The target is ferrous iron transport protein A.

Target sequence: MPDRNNHMTLAELRNGMRADITAMNASDPGIIRLMTLGLVEGVAVEFRNAAIGGDPIEVSVFGASVSVRLDQARQIEVSPLEP

Starting binder sequence: SRLTEEIFERDGGPASARLFRLLLADPGPLTEPARQIGLHYAEKWAARNDPPGERREKMRRLARVLRERPEITFSEFAAAIEEILGQ

Predicted structure:
Amino acid sequence: MPDRNNHMTLAELRNGMRADITAMNASDPGIIRLMTLGLVEGVAVEFRNAAIGGDPIEVSVFGASVSVRLDQARQIEVSPLEP
Amino acid sequence: SRLTEEIFERDGGPASARLFRLLLADPGPLTEPARQIGLHYAEKWAARNDPPGERREKMRRLARVLRERPEITFSEFAAAIEEILGQ
Repeated sequence: MPDRNNHMTLAELRNGMRADITAMNASDPGIIRLMTLGLVEGVAVEFRNAAIGGDPIEVSVFGASVSVRLDQARQIEVSPLEP
Repeated sequence: SRLTEEIFERDGGPASARLFRLLLADPGPLTEPARQIGLHYAEKWAARNDPPGERREKMRRLARVLRERPEITFSEFAAAIEEILGQ
């Protein structure tokens, strides 16, 4: 049975990790805006880096960089991809 | 529009209906993210519903539409997806 306790969010990506987006909070307009930039369910994202202080983070989606604040990143669930 | 709504809802999860409506409302030329989003969902649908050769042909036809119509809107692109993938 798949492990349902693995609730990793985009906020926990590190060190060039890649992950698939599995769910997002559609009620938050900030999340909808990120979706228009390519962060949608089923799409792979890759961690690029973080600003000083760790917020925002920069991720790659469809080959383009997107900055995501941590309070939004916590609303985006991901499943890690193996290297 | 019914096929494209199915494509977005099935592969995009609960939020994708709202995304689809937002993208349809944009009257401007297709942005690069919107282009990639549409192709992403079209490819997933075709991979489930068409044999590999037919999928490749349909995706090639979509790519041709995008090359030939650089000012295409998302609404027009969604219509092309529905026409091509609905075959």

None of these binders has been made or tested, and every structure and binding effect described here is a prediction.

What does P33G+Q36E do to the starting binder? The calculation strongly disfavors it. In the binder's third helix, Pro33 rests against target Leu37, whereas glycine only grazes target Thr36 and Leu37. Glu36 keeps the contact Gln36 makes with target Phe62. Lost nonpolar contact or a charge beside the aromatic ring could be responsible.

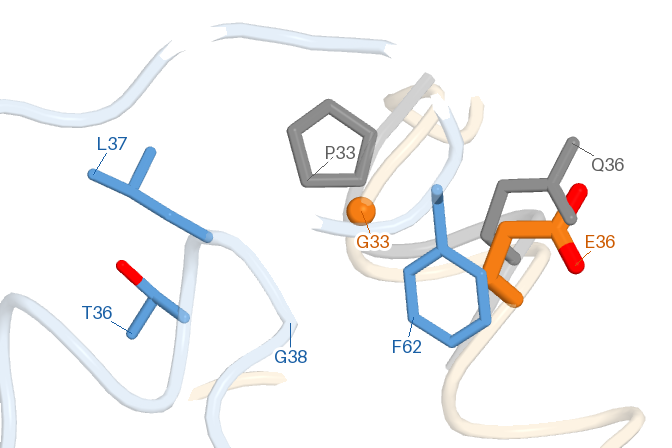
P33G+Q36E near target Thr36, Leu37 and Phe62, with old side chains gray, new ones orange and target residues blue. Only one of the repeated predictions is pictured each time, with dashes for its possible hydrogen bonds; a bond that most other predictions lack is treated as absent in the text.

How does A15S+H40F compare with the start? Its predicted effect is positive, and it becomes the running best. In the second helix, Ser15 keeps alanine's contact with target Met35 but loses target Ala26. In the third, His40 meets target Gly42 and Val43, and Phe40 adds target Val40 and Phe62. A nonpolar ring plausibly suits this hydrophobic patch, though neither mutation is tried alone.

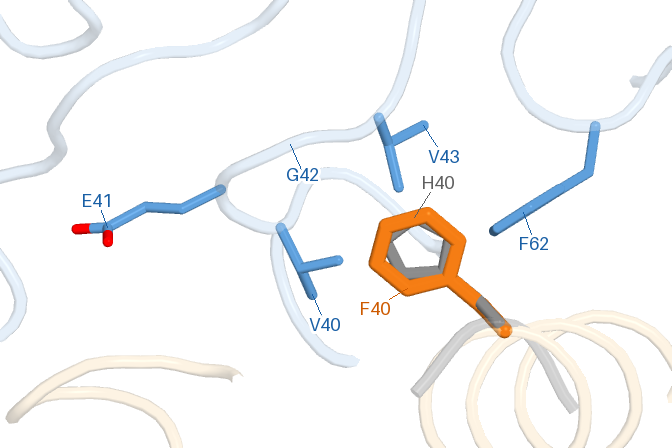
H40F beside target Val40, Gly42, Val43 and Phe62.

What happens when D11L+Q36L is added? It is predicted to be very harmful, and no reliable binding pose emerges. Asp11, in the first helix, has no lasting target contact to lose, while Gln36 lies against target Phe62. That makes Q36L the likelier cause.

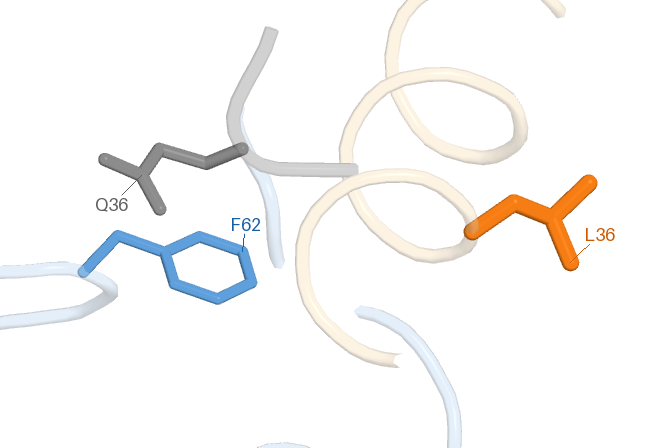
Q36L near target Phe62, with the variant overlaid on the earlier pose.

What about E9Y+E71D? This variant is predicted to be harmless but no improvement, so the running best stands. Binder positions 9, in the first helix, and 71, in a loop, make no sustained target contact before or after, which fits the neutral result.

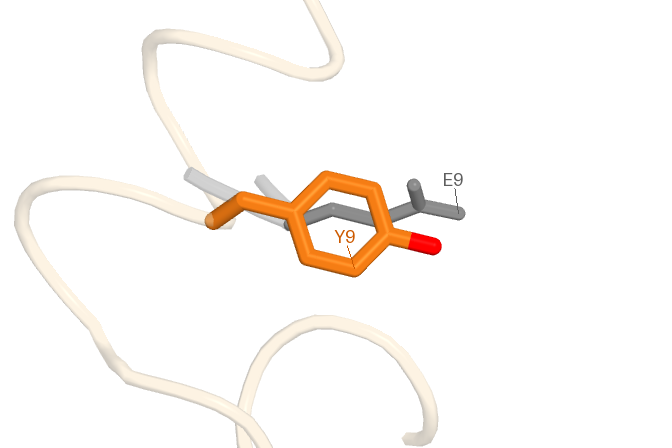
E9Y, with no target residue close enough to draw.

How does Q36L+E71D fare? The predicted effect is strongly negative, with no dependable pose. Since the loop mutation E71D was tolerated in the previous variant, suspicion falls on replacing Gln36 next to target Phe62.

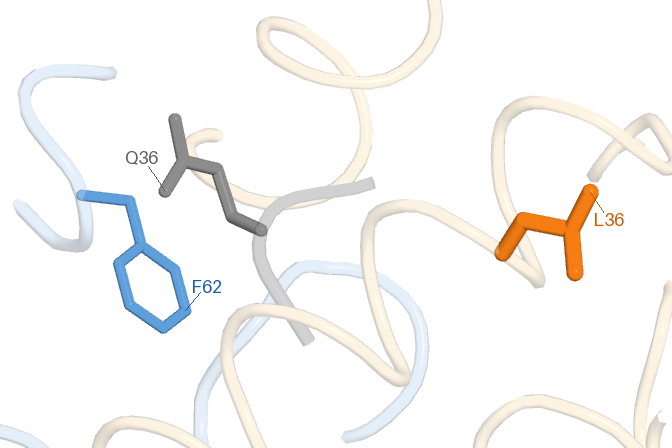
Q36L and target Phe62, with the variant placed on the earlier pose.

And L24A+Q36L? It is heavily disfavored by the calculation, again without a trustworthy pose. Leu24, in the second helix, does not normally touch the target, so Q36L is the common thread. Leucine might seem a natural partner for target Phe62, but its branched shape may fit worse than glutamine's slender side chain.

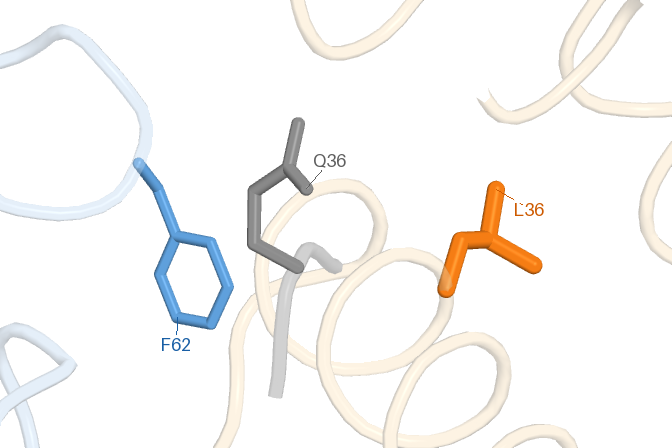
Q36L by target Phe62, with the variant superimposed on the earlier pose.

What follows from G12R+S16Y? The pair is predicted to be very harmful. Gly12 in the first helix and Ser16 in the second only brush target Glu41 and Met35, respectively. Arg12 now lies against target Glu41, while Tyr16 meets target Met35 and Val40. Both Tyr16 and binder Tyr41 gain hydrogen bonds to the target Glu41 backbone. However, binder Ile37 loses target Thr36 and binder Phe40 loses target Val40. The added bulk may displace the third helix, although the contacts alone do not explain so large a penalty.

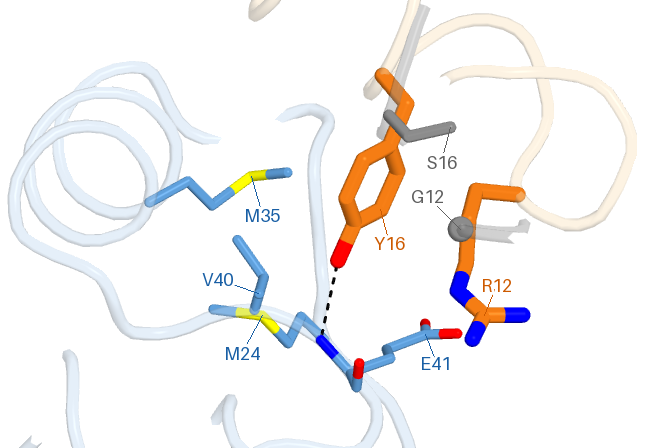
G12R+S16Y with target Met24, Met35, Val40 and Glu41.

What is the effect of I37T+Y41W in the third helix? It is sharply negative in the prediction, and the pose becomes uncertain. Binder Ile37 ordinarily sits against target Thr36 and Gly38, and binder Tyr41 against target Val40. Threonine offers less nonpolar surface and tryptophan needs more room, so either could spoil the fit.

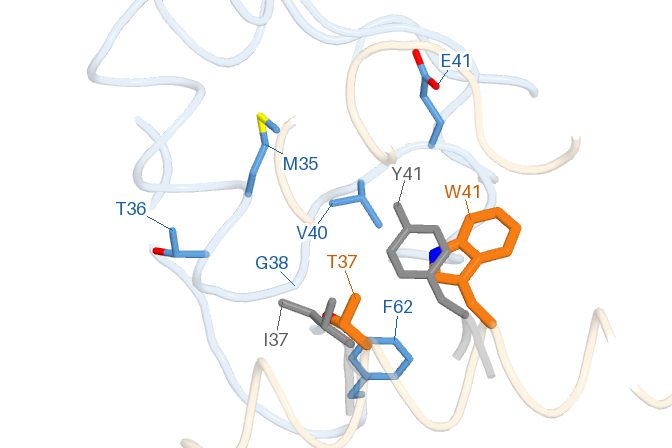
I37T+Y41W near target Thr36, Gly38, Val40 and Glu41.

How does L22Y+F40H score against the running best? The calculation disfavors it by a wide margin. In the second helix, Leu22 lightly touches target Ile32, while Tyr22 meets target Thr36 instead. Restoring His40 keeps target Gly42 and Val43 but gives up target Val40 and Phe62, and binder Ser15 loses target Met35. This supports phenylalanine at 40, though Tyr22 may share the blame.

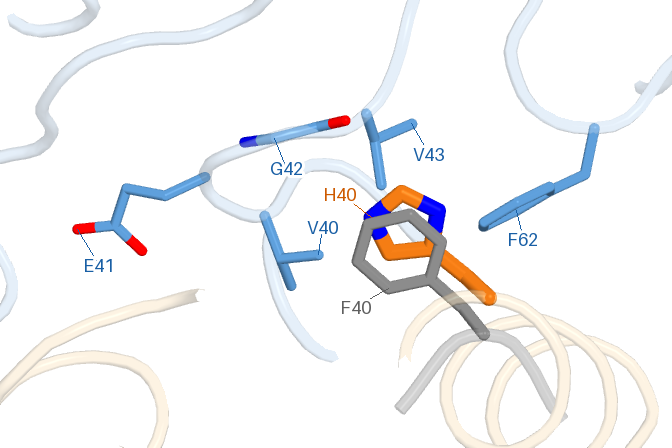
F40H beside target Val40, Gly42, Val43 and Phe62.

What does L19F+L22Y do in the second helix? It is predicted to be harmful. Phe19 keeps leucine's contacts with target Met35 and Thr36 and adds target Val40, while Tyr22 again moves to target Thr36. Binder Ser15 gains a hydrogen bond to target Glu41, and binder Arg18 gains packing against target Ala26. But binder Ile37 trades target Thr36 for Val40, which binder Phe40 loses. The two larger rings may crowd their neighbors.

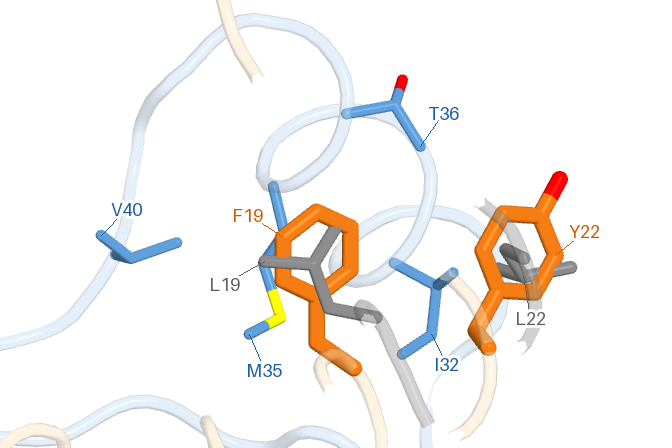
L19F+L22Y with target Ile32, Met35, Thr36 and Val40.

How is P33E+I37D judged? It is strongly disfavored by the calculation, and the binder adopts a different pose. Glu33 holds no target contact where proline met target Leu37. Asp37 ends up by target Ile32, away from isoleucine's partners, target Thr36 and Gly38. Two carboxylates are probably costly to bury against this uncharged surface.

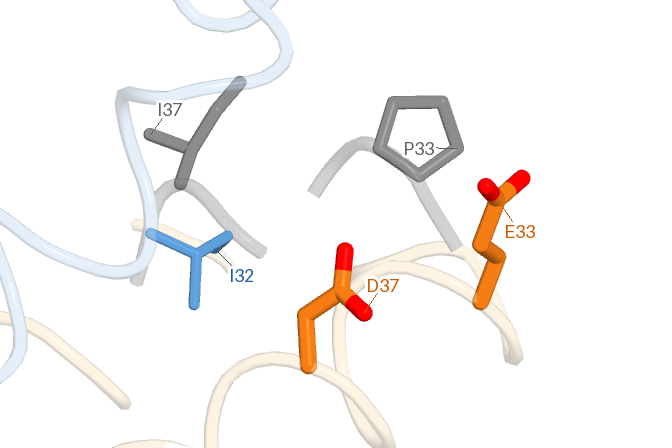
P33E+I37D and target Ile32, with the old binder overlaid on the new pose.

What comes of L22Y+F40V? The predicted effect is strongly negative, and the binder cannot be placed reliably. Valine is hydrophobic but probably too short to span target Val40, Gly42, Val43 and Phe62 as Phe40 does. Replacing Leu22 near target Ile32 may also contribute.

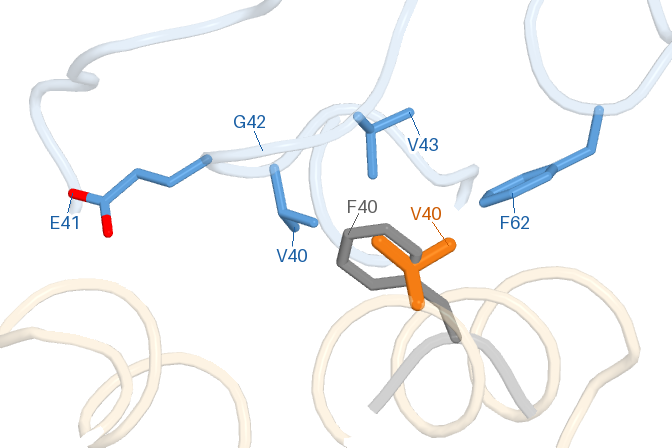
F40V near target Val40, Gly42, Val43 and Phe62.

Where does S15Y+Y41K land? It is disfavored by the calculation. Binder Ser15 touches only target Met35, and Tyr15 adds target Met24, Asn25 and Ala26. Yet binder Lys41 loses tyrosine's contact with target Val40, and binder Phe40 loses that residue too. The wider contact at 15 apparently cannot make up for leaving this valine less covered.

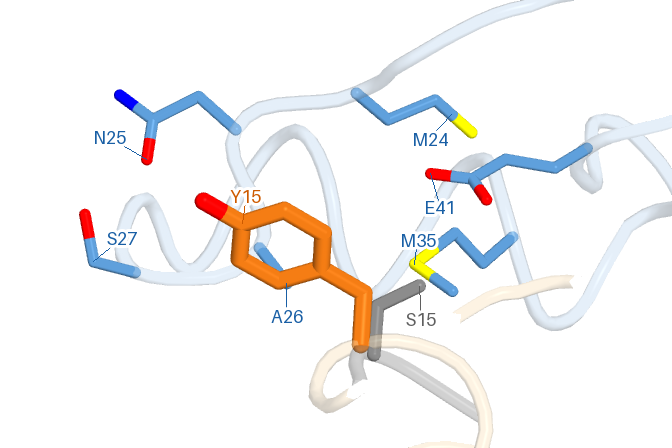
S15Y with target Met24, Asn25, Ala26 and Met35.

What does the calculation make of I37E+F40Y? It predicts great harm and finds no convincing pose. Glu37 brings a charge to where isoleucine meets target Thr36 and Gly38. Tyr40 adds a hydroxyl to a ring surrounded by nonpolar target residues. Either polar group could be difficult to bury.

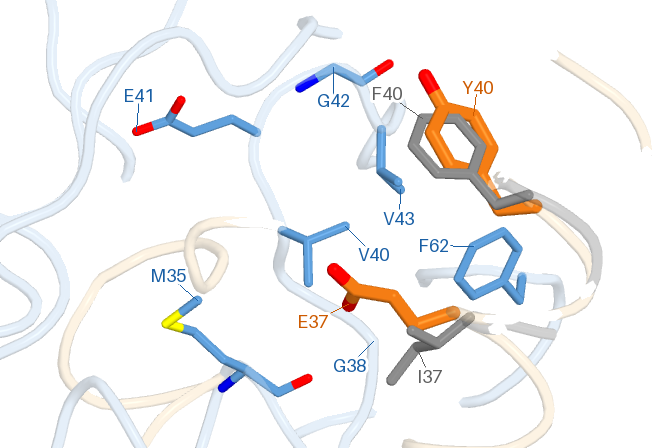
I37E+F40Y near target Gly38, Val40, Val43 and Phe62, with the variant overlaid on the earlier pose.

How does R18Q+L22W perform? Its predicted effect is strongly negative, leaving the pose in doubt. Both binder positions face target Ile32 from the second helix, Arg18 closely and Leu22 lightly. Glutamine may lack arginine's reach, and tryptophan may be too bulky.

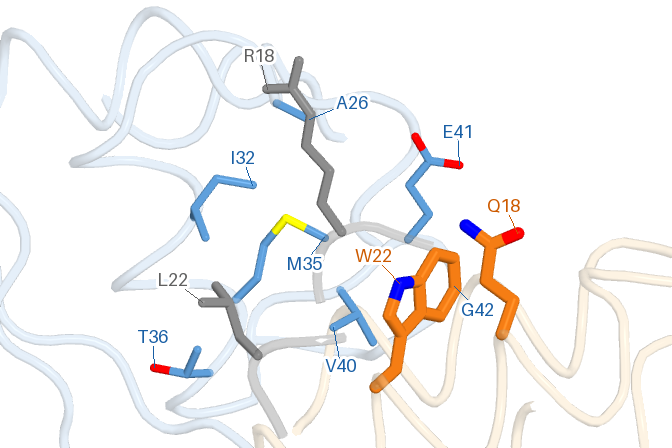
R18Q+L22W near target Ala26, Ile32 and Thr36, with the variant placed on the earlier pose.

And I37M+F40Y? This variant is predicted to be very harmful, with no dependable pose. Methionine keeps binder position 37 nonpolar, so charge cannot explain this result. The Tyr40 hydroxyl near target Val43 and Phe62 is a shared suspect with I37E+F40Y, but both variants also remove isoleucine's branched shape.

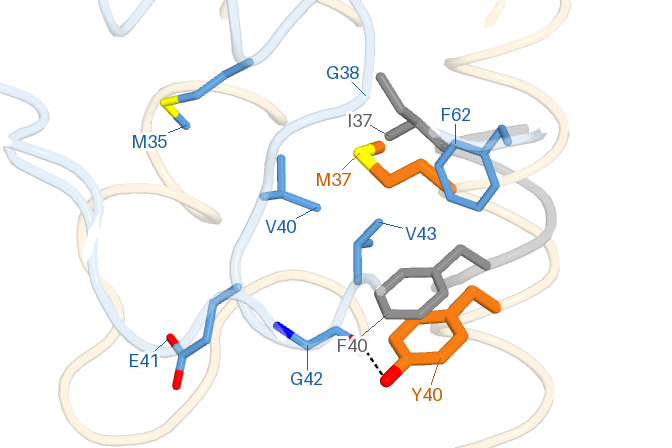
I37M+F40Y with target Gly38, Val40, Val43 and Phe62.

What happens with D11L+R67E? It is favored by the calculation and becomes the running best, retaining Ser15 and Phe40. Leu11 just brushes target Glu41, where Asp11 had no stable contact. Position 67, in the fourth helix, stays off the interface. Binder Tyr41 gains a hydrogen bond to the target Glu41 backbone, binder Ile37 shifts from target Thr36 to Val40, and binder Phe40 loses that valine. Removing a negative charge near target Glu41 may help, but similar shifts occur in disfavored variants, so the contacts do not settle the cause. The result also points to Q36L as the problem in D11L+Q36L.

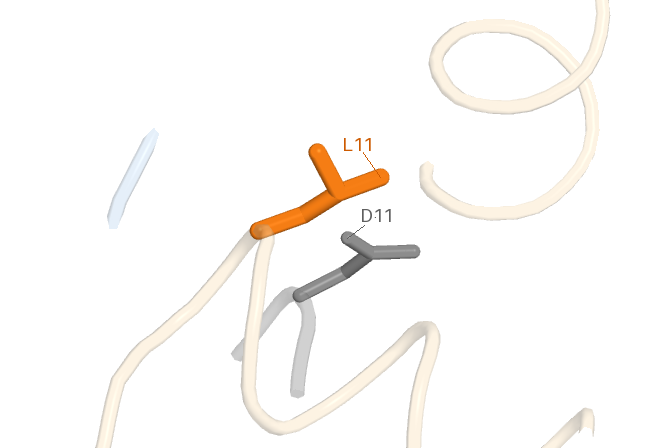
D11L, with no target residue near enough to be drawn.

How does G13Y+F40L compare with this running best? The calculation strongly disfavors it. Gly13, in a binder loop, skims target Glu41, while Tyr13 lies against target Glu41 and Gly42. Leu40 keeps only target Val43, losing Gly42 and Phe62. Binder Leu19 and Ile37 pick up target Val40 and Phe62 but lose Thr36 and Gly38, respectively, and binder Ser15 loses target Met35. A bulkier loop and a smaller residue at 40 may together unsettle the interface.

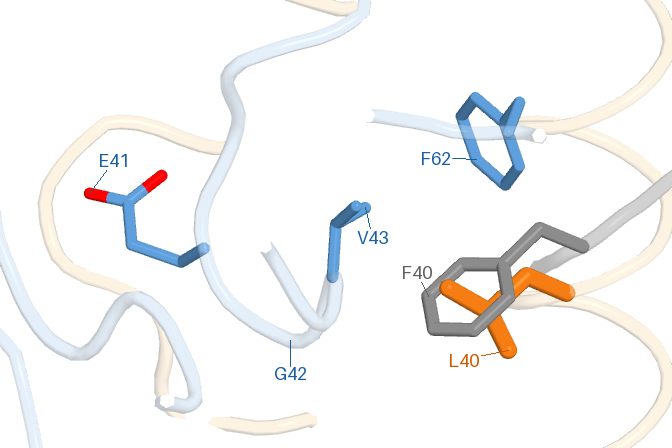
F40L beside target Glu41, Gly42, Val43 and Phe62.

The best design overall carries D11L+A15S+H40F+R67E. The calculation favors it greatly over the start and is confident in its interface.

Final binder sequence: SRLTEEIFERLGGPSSARLFRLLLADPGPLTEPARQIGLFYAEKWAARNDPPGERREKMRRLARVLEERPEITFSEFAAAIEEILGQ

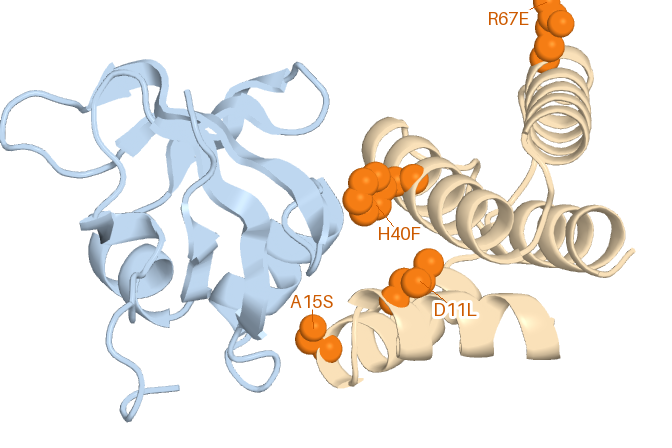
The final complex, with the target pale blue, the binder pale orange and side chains that differ from the start as orange spheres.

The predictions favor a binder that covers a largely nonpolar target surface with two helices. On the third helix, they favor phenylalanine at 40 against target Gly42, Val43 and Phe62, and isoleucine at 37 against target Gly38 and Val40. Pro33 covers target Leu37, unbranched Gln36 lies on target Phe62, and Tyr41 meets target Val40 while hydrogen bonding to the target Glu41 backbone.

On the second helix, they favor small Ser15 at target Met35, Leu19 across target Met35 and Thr36, and Leu22 at target Ile32. The long Arg18 reaches target Ile32 and hydrogen bonds to the target Ala26 backbone. At the edge, leucine at 11 may suit target Glu41 better than aspartate.

Because mutations come in pairs, individual preferences remain inferences. The clearest thing to avoid is leucine at 36. The predictions also discourage acidic residues at 33, 36 and 37, lysine at 41, replacing Phe40, and bulky side chains at 12, 13, 16, 19 and 22, even when they add contacts.